# A helical minibinder for a Thermoleophilia DUF393 protein

A binder at this site has to cover a stretch of greasy helical surface while also accommodating the arginines that border it. The target is a DUF393 domain-containing protein from Thermoleophilia, and the binder is a 67-residue minibinder that meets it mainly through its second helix. Every structure and binding outcome here is a computational prediction, not a measurement.

Target sequence: MATVIYDETCGFCRFSLALLLAREKRSKAPAAEGLHPLPLGSSAAVDLLADLSPEQQAASWHLVLDGTRFSAGAALGPALRLLPGGRIPAALFARFPRATERGYRWVADHRGALGRLVPARARSWADRVIAAHGGPQAPQ

Starting binder: PDPDIERLLEIIRYIKRLLRREIRRMRNNPGPSPERAREIKEFMEIVAYFLEYLLILLEDFEREAEQ

A model of the two together, with the target as the first chain:
């Protein structure tokens, strides 16, 4: 089981997560490796991130896969390897980890501005997709 | 189709084409600092592959949102 810990207060983050979840539905792999959304503010997420400071916890998304935790740019490869068509970009991210982290950091630093580009319809769709995968329904 | 999403897809496709053009230029003519050119080219390749996969993800969204 793969758990994705994400910032539930960020519209860009919710939309980005929903894109991954929707893509995972097209996977031919067994459902045992499905992505499960977990809000950063939940008690379960705090338990999974307990060795990190609150600043480190909030600094990025996190992936917990098979007892191993990945954060920020380092989580992109492992997450994409689980998705149809994701193995090639995942391998590229793994081959160039410093460039991947720099790119991730730029996106994360601008997530508020990027969120303003996400239309209301896309936000509503994202919330429905997250709820369908066992995540919370965001307030409208 | 949603006009705002279609505009976003067009912008992403345009950026991807620009990146692939620049990657080819740097491969063919790395300039006076080949190591720096290789590092920049590798970064551009990462971004181009990400944008290609992002287009696939956004097409998934567009298909599902139209239902």
């Amino acid at each position: 089981m793969a758990t994705v810990i994400y910032d539930e207060t960020c519209g860009f983050c919710r939309f980005s997560l929903a894109l991954l979840l929707a893509r995972e539905k097209r996977s031919k792999a067994p459902a045992a490796e499905g992505l499960h959304p977990l809000p950063l503010g939940s008690s379960a997420a705090v338990d999974l991130l307990a060795d990190l400071s609150p600043e480190q916890q909030a600094a990025s998304w996190h992936l917990v896969l098979d007892g191993t935790r990945f954060s920020a740019g380092a989580a992109l490869g492992p997450a994409l390897r689980l998705l149809p068509g994701g193995r090639i970009p995942a391998a590229l991210f793994a081959r160039f980890p410093r460039a991947t982290e720099r790119g991730y950091r730029w996106v994360a630093d601008h997530r508020g501005a990027l969120g303003r580009l996400v239309p209301a319809r896309a936000r509503s769709w994202a919330d429905r997709v997250i709820a369908a995968h066992g995540g919370p329904q965001a307030p409208q | 189709p949603d006009p705002d999403i279609e505009r976003l897809l067009e912008i992403i496709r345009y950026i991807k084409r620009l990146l692939r053009r620049e990657i080819r230029r740097m491969r063919n003519n790395p300039g006076p600092s080949p190591e720096r050119a290789r590092e920049i080219k590798e970064f551009m390749e990462i971004v181009a592959y990400f944008l290609e996969y992002l287009l696939i993800l956004l097409e998934d969204f567009e298909r599902e949102a139209e239902q």

Each round modifies the best design so far and is compared with it.

## The middle of the second helix

Round 1 changes binder Leu57 to Phe and Asp60 to Ser. Leu57 packs against target Leu19 and Arg23, while Asp60 forms salt bridges with target Arg23 and Arg26. The pair is predicted to be unfavorable for binding. No reliable pose emerges; added bulk, lost charge or both could be responsible.

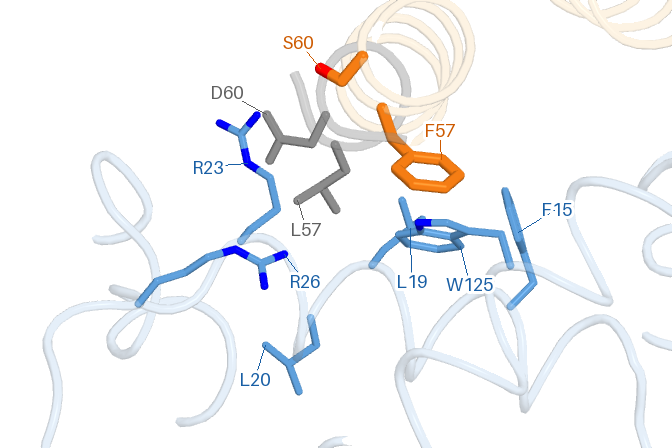
Leu57 to Phe and Asp60 to Ser near target Leu19, Arg23 and Arg26, with old side chains gray, new ones orange and target residues blue. Each close-up shows one of several predicted models, with close polar atoms joined by dashes; the text counts only contacts that most of the models share.

Round 2 changes Tyr53 to Leu and Leu57 to Asp. Tyr53 lies against target Leu80, Gly85, Gly86 and Pro89 and hydrogen-bonds to the backbone of target Pro84. Relative to the starting design, the modelled association weakens. The binder's placement is uncertain, perhaps because Leu cannot make that hydrogen bond and Asp suits target Leu19 poorly.

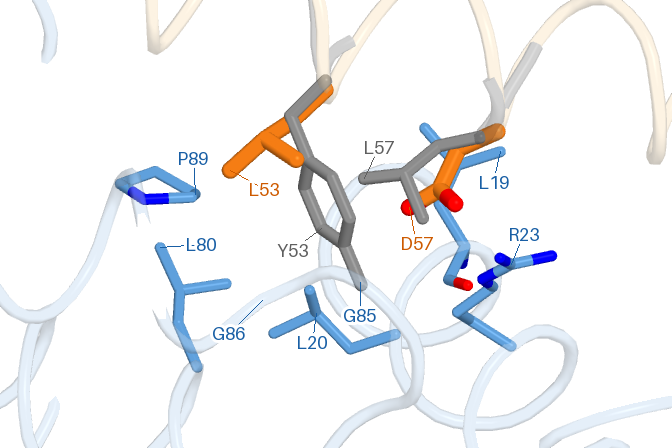
Tyr53 to Leu and Leu57 to Asp, laid onto the earlier pose near target Leu19, Arg23, Leu80 and Pro89.

Round 3 changes Asp2, which grazes target Arg121, to Trp, and Tyr53, beside the target's Pro84 loop, to Trp. This binder is predicted to grip the target worse. Without a dependable pose, contacts cannot show which large ring is at fault.

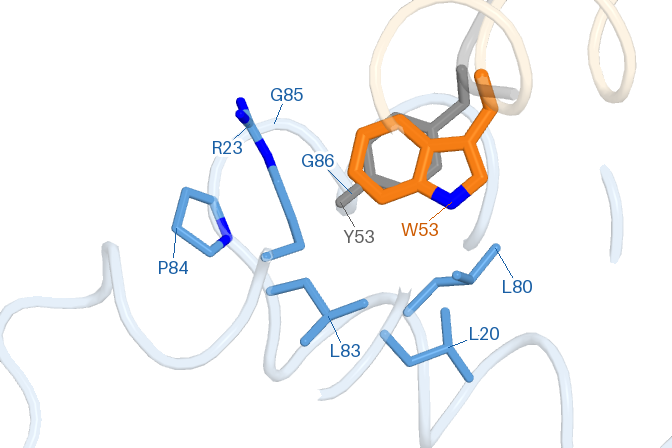
Tyr53 to Trp near target Arg23, Leu80 and Pro84.

## The C-terminal end and the arginine edge

Round 4 changes Leu58 to Ala and Arg63 to Lys. Leu58 rests on target Phe15 and Leu19, and Arg63 sits near the like charge of target Arg26. Predicted affinity appears lower, and the pose is again unresolved. Ala probably gives up hydrophobic packing, while Lys keeps the positive charge.

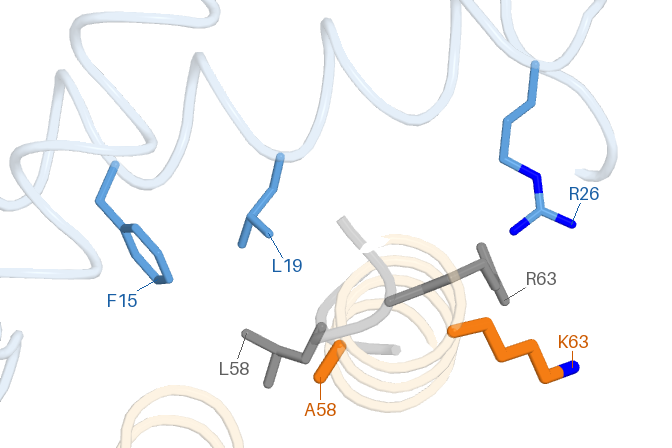
Leu58 to Ala and Arg63 to Lys near target Phe15, Leu19 and Arg26.

Round 5 changes Glu64 to Asp and Ala65 to Met. Glu64 pairs with target Arg26 and hydrogen-bonds to target Trp125, whereas Ala65 only brushes target Arg121 and Trp125. The predicted verdict is an improved binder, and both changes are kept. Asp64 retains both polar interactions and also packs against Trp125, while Met65 settles onto Arg121 and Trp125. Either may help by covering more of the indole ring.

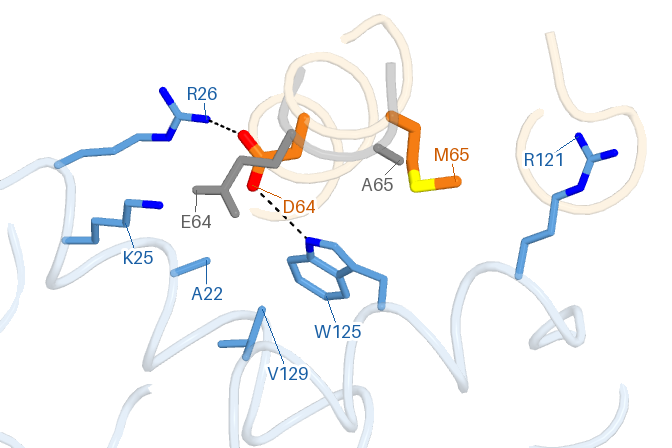
Glu64 to Asp and Ala65 to Met near target Arg26, Arg121 and Trp125.

Round 6 changes Phe61, which packs against target Phe15, Ala122 and Trp125, to Tyr. This is computed to favor binding and is carried forward. Tyr61 touches the same residues, so the contacts do not explain the gain.

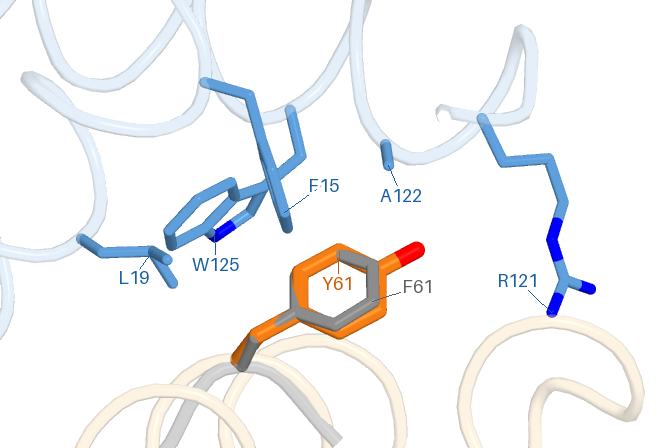
Phe61 to Tyr near target Phe15, Ala122 and Trp125.

Round 7 changes Arg63, now close to target Arg23 and Arg26, to Glu. Against the best design so far, the predicted association strengthens, and Glu63 stays. It forms a salt bridge with Arg26, so the gain probably comes from turning repulsion into attraction.

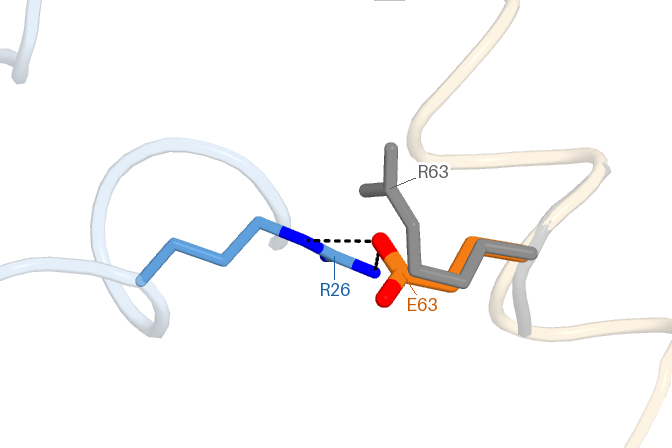
Arg63 to Glu beside target Arg26.

Round 8 changes Asp4, in slight contact with target Pro119, to Asn, and Asp64, which engages target Arg26 and Trp125, to Gln. The modelled grip is worse. Gln64 keeps its Trp125 contacts but loses the salt bridge, and binder Asp60 loses a backbone hydrogen bond to Arg26. Asn4 gains a hydrogen bond to the backbone of target Leu117, and some packing appears elsewhere, but these seem not to offset the losses at Arg26.

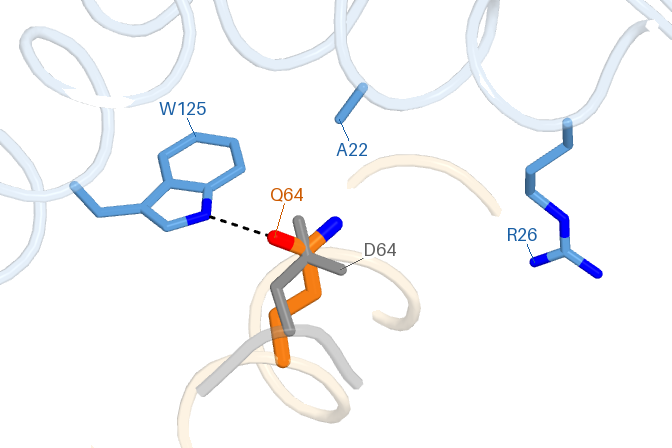
Asp64 to Gln near target Ala22, Arg26 and Trp125.

## The Pro84 loop and the Phe93 patch

Round 9 changes Tyr53 to Trp on its own. The tyrosine packs between target Arg23, Leu80 and Pro89 and bonds to the Pro84 backbone. This would seem to leave predicted affinity lower. Trp53 adds packing against target Leu83 and Pro84 but loses the hydrogen bond, suggesting that a well-placed hydroxyl matters more here than extra surface.

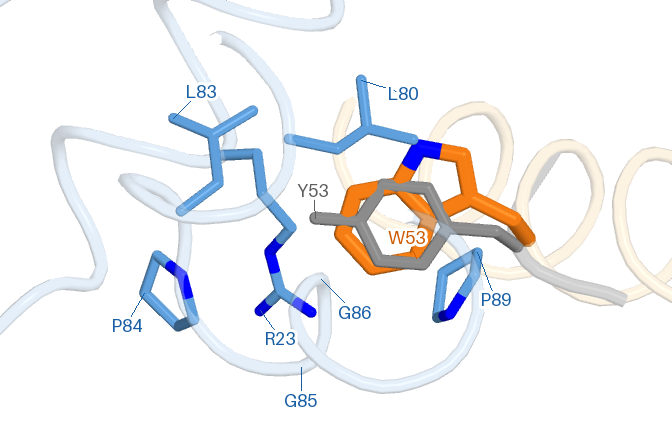
Tyr53 to Trp near target Arg23, Leu83, Pro84 and Pro89.

Round 10 changes Ile46 to Gly and Phe50 to Leu. Both original residues contact target Phe93, and Ile46 also touches target Phe96. The prediction is an improved binder, so both are adopted. Gly46 makes almost no contact, while Leu50 reaches target Pro89 as well as Phe93. Binder Phe43 gains target Phe96 and binder Glu42 pairs with target Arg95, although Tyr53 leaves target Leu80. Less bulk may let the helix seat better.

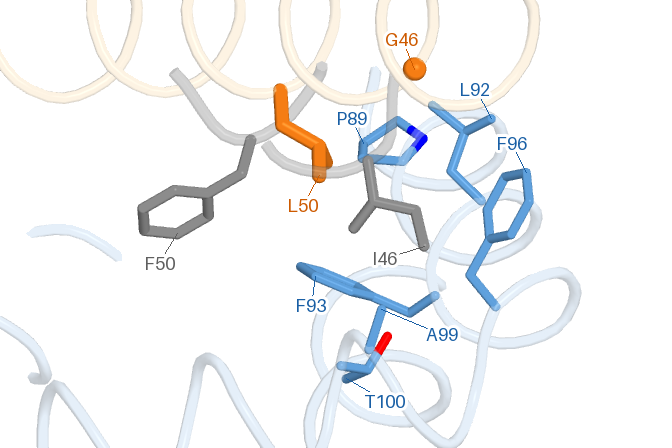
Ile46 to Gly and Phe50 to Leu near target Pro89, Phe93 and Phe96.

Round 11 changes Ser33, a loop residue with no lasting target contact, to Asp, and Tyr49, which leans on target Leu92, to Ala. The pair is predicted to favor binding and is retained. Asp33 remains unengaged, and Ala49 only skims target Ile88 and Pro89. Binder Phe43 now reaches Leu92 and Tyr53 regains target Leu80, possibly because removing the ring makes room, though neither change is tested alone.

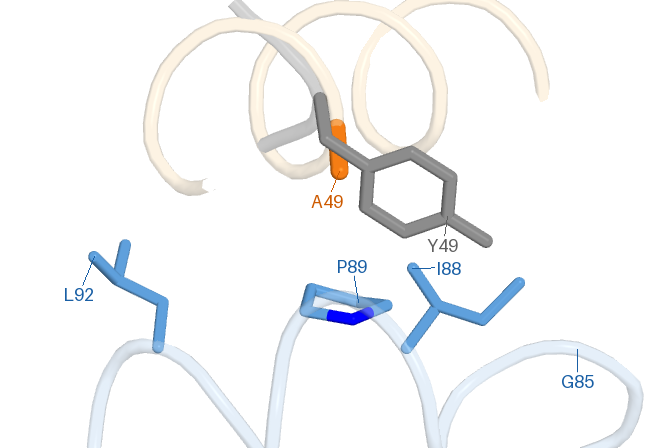
Tyr49 to Ala near target Ile88, Pro89 and Leu92.

## The N-terminus and the flanks of the second helix

Round 12 changes Asp2 to Asn and Gly46 to Glu. Asp2 lightly touches target Pro119 and Arg121, and Gly46 just reaches target Leu92. The computed association is far weaker. Asn2 still grazes Arg121, while Glu46 packs against target Phe93 and hydrogen-bonds to target Thr100. Binder Glu42, Phe43 and Leu50 lose their contacts with target Arg95, Leu92 and Pro89, respectively. A charged side chain wedged into this greasy patch is the likely cause.

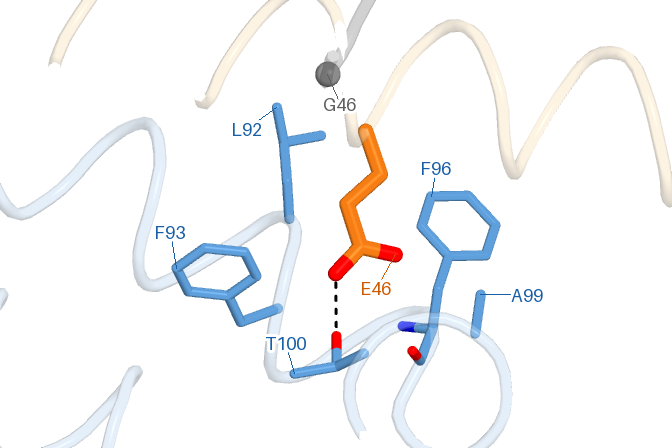
Gly46 to Glu near target Leu92, Phe93 and Thr100.

Round 13 changes the peripheral Asp2 to Glu, and Tyr61, set against target Phe15, Ala122 and Trp125, to Met. The binder is expected to grip less well. Glu2 has no stable contact. Met61 keeps the same partners, but binder Leu58 loses Phe15, so a flexible chain may support this cluster less well than a ring.

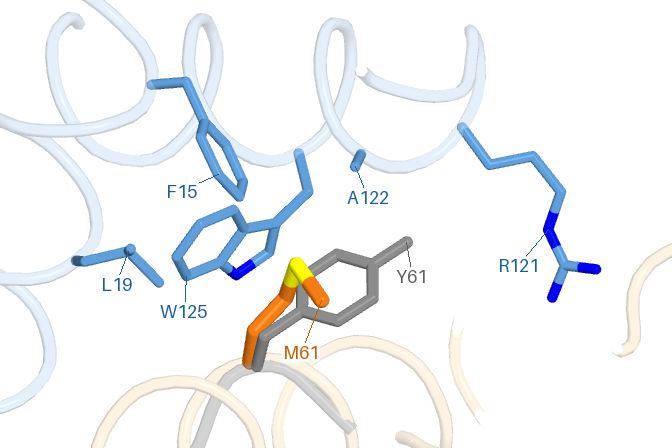
Tyr61 to Met near target Phe15, Ala122 and Trp125.

Round 14 changes Pro1, which has no persistent target contact, to Ser. Predicted affinity seems to stay about where it was, and Pro1 remains. Ser1 is equally detached, which probably explains the indifference.

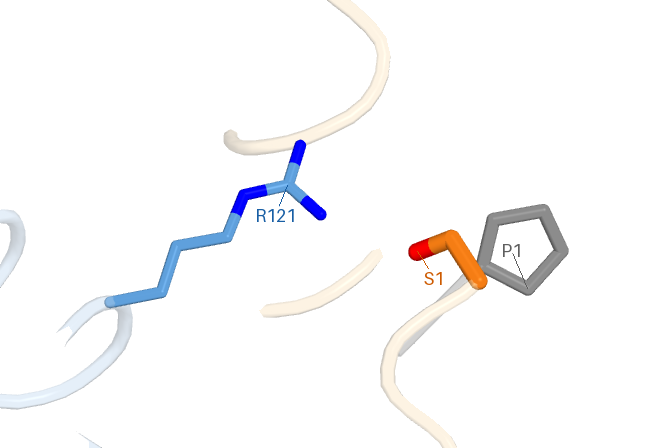
Pro1 to Ser, shown with target Arg121.

Round 15 changes Gly46, at the edge of target Leu92, to Tyr, and Ile56, which packs against target Arg23, to Tyr. The modelled result is an impaired binder. Tyr46 contacts target Leu92, Phe93 and Phe96 and hydrogen-bonds to target Thr100, but binder Phe43 and Leu50 both lose Leu92. Tyr56 hardly reaches Arg23. Despite new contacts with target Leu20 and Lys25 elsewhere, bulk at position 46 again appears to displace its neighbors.

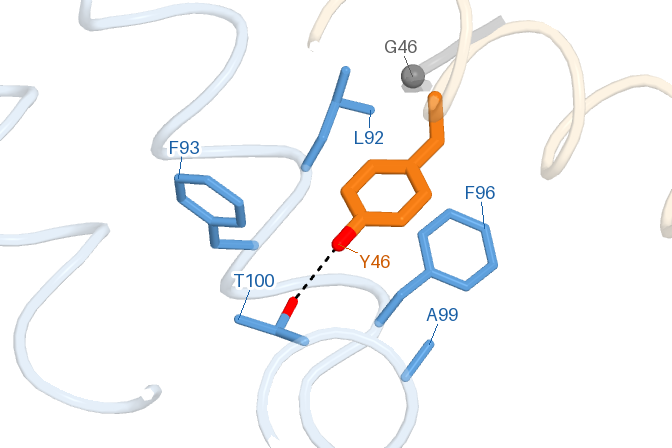
Gly46 to Tyr near target Leu92, Phe93, Phe96 and Thr100.

Round 16 changes Glu39, which brushes target Arg95 and Phe96, to Thr. This is predicted to be roughly neutral for binding and is not kept. Thr39 packs against Phe96, but that contact apparently adds little.

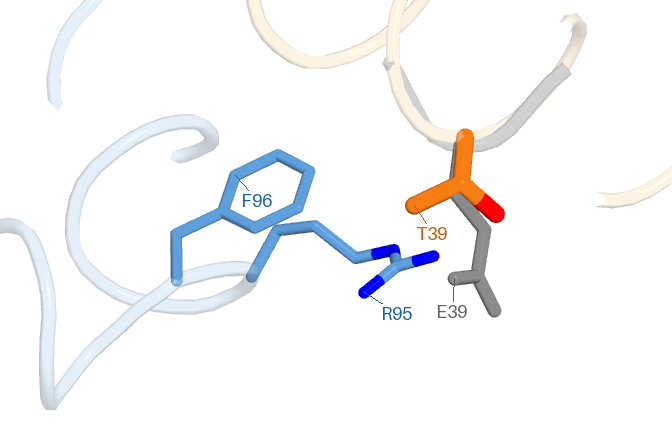
Glu39 to Thr near target Arg95 and Phe96.

Round 17 changes Glu42 to Pro and Leu50 to Ala. Glu42 pairs with target Arg95, and Leu50 nestles against target Pro89, Leu92 and Phe93. Compared with the best design so far, the predicted association weakens. The salt bridge disappears, Ala50 scarcely reaches the patch, and binder Phe43 loses Leu92. Any of these could contribute, as could proline's tendency to disrupt helices.

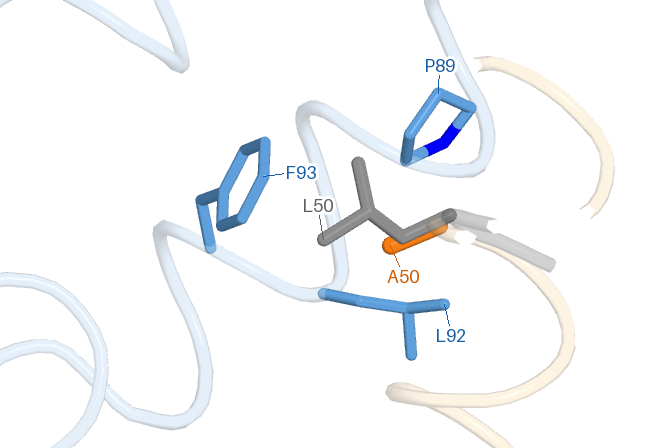
Leu50 to Ala near target Pro89, Leu92 and Phe93.

Round 18 changes Leu50, on that same patch, to Glu, and Glu63, a partner of target Arg26, to Met. The predicted grip is far worse, and no trustworthy pose is found. The pair plausibly mismatches both surfaces, putting charge against hydrophobic residues and removing it beside an arginine.

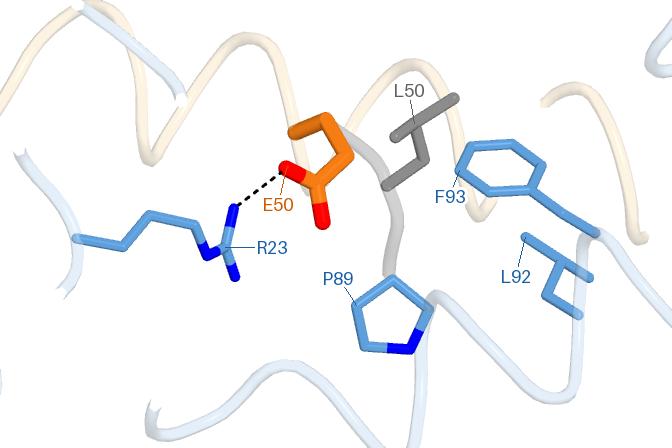
Leu50 to Glu near target Pro89, Leu92 and Phe93.

## What the site asks of a binder

The best design overall comes from round 11. It carries Asp33, Gly46, Ala49, Leu50, Tyr61, Glu63, Asp64 and Met65, has a confidently modelled interface, and is predicted to bind far better than the start.

Final binder: PDPDIERLLEIIRYIKRLLRREIRRMRNNPGPDPERAREIKEFMEGVAALLEYLLILLEDYEEDMEQ

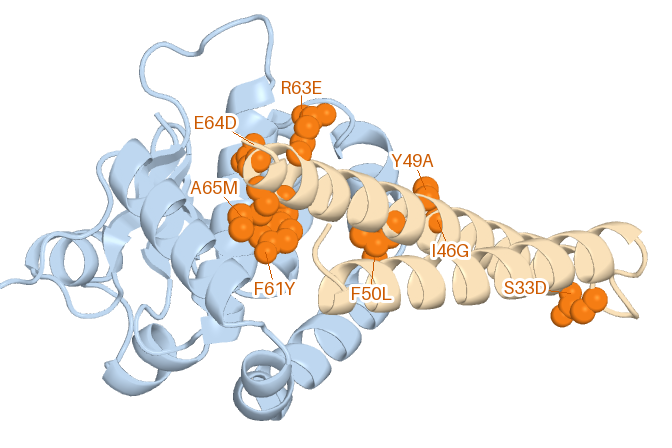
The whole final complex, with the target pale blue, the binder pale orange and side chains that differ from the start as orange spheres.

The predictions favor a helix with a hydrophobic face and acidic residues toward either end. Binder Phe43 and Leu50 cover the patch around target Leu92 and Phe93, while Leu57 and Leu58 cover target Leu19 and Phe15. Tyr is preferred at 53, where it bonds to the target's Pro84 backbone, and at 61, which joins Met65 against target Trp125. Acids at binder positions 60, 63 and 64 surround target Arg26, and Glu42 meets target Arg95.

The favored designs keep binder positions 46 and 49 small, although that evidence comes from paired changes. The predictions argue against bulk or charge at 46, a tiny or charged residue at 50, Trp at 53, and positive charge facing target Arg26. Extra contacts appear to be of little use when they cost a neighbor its packing or break an existing polar bond.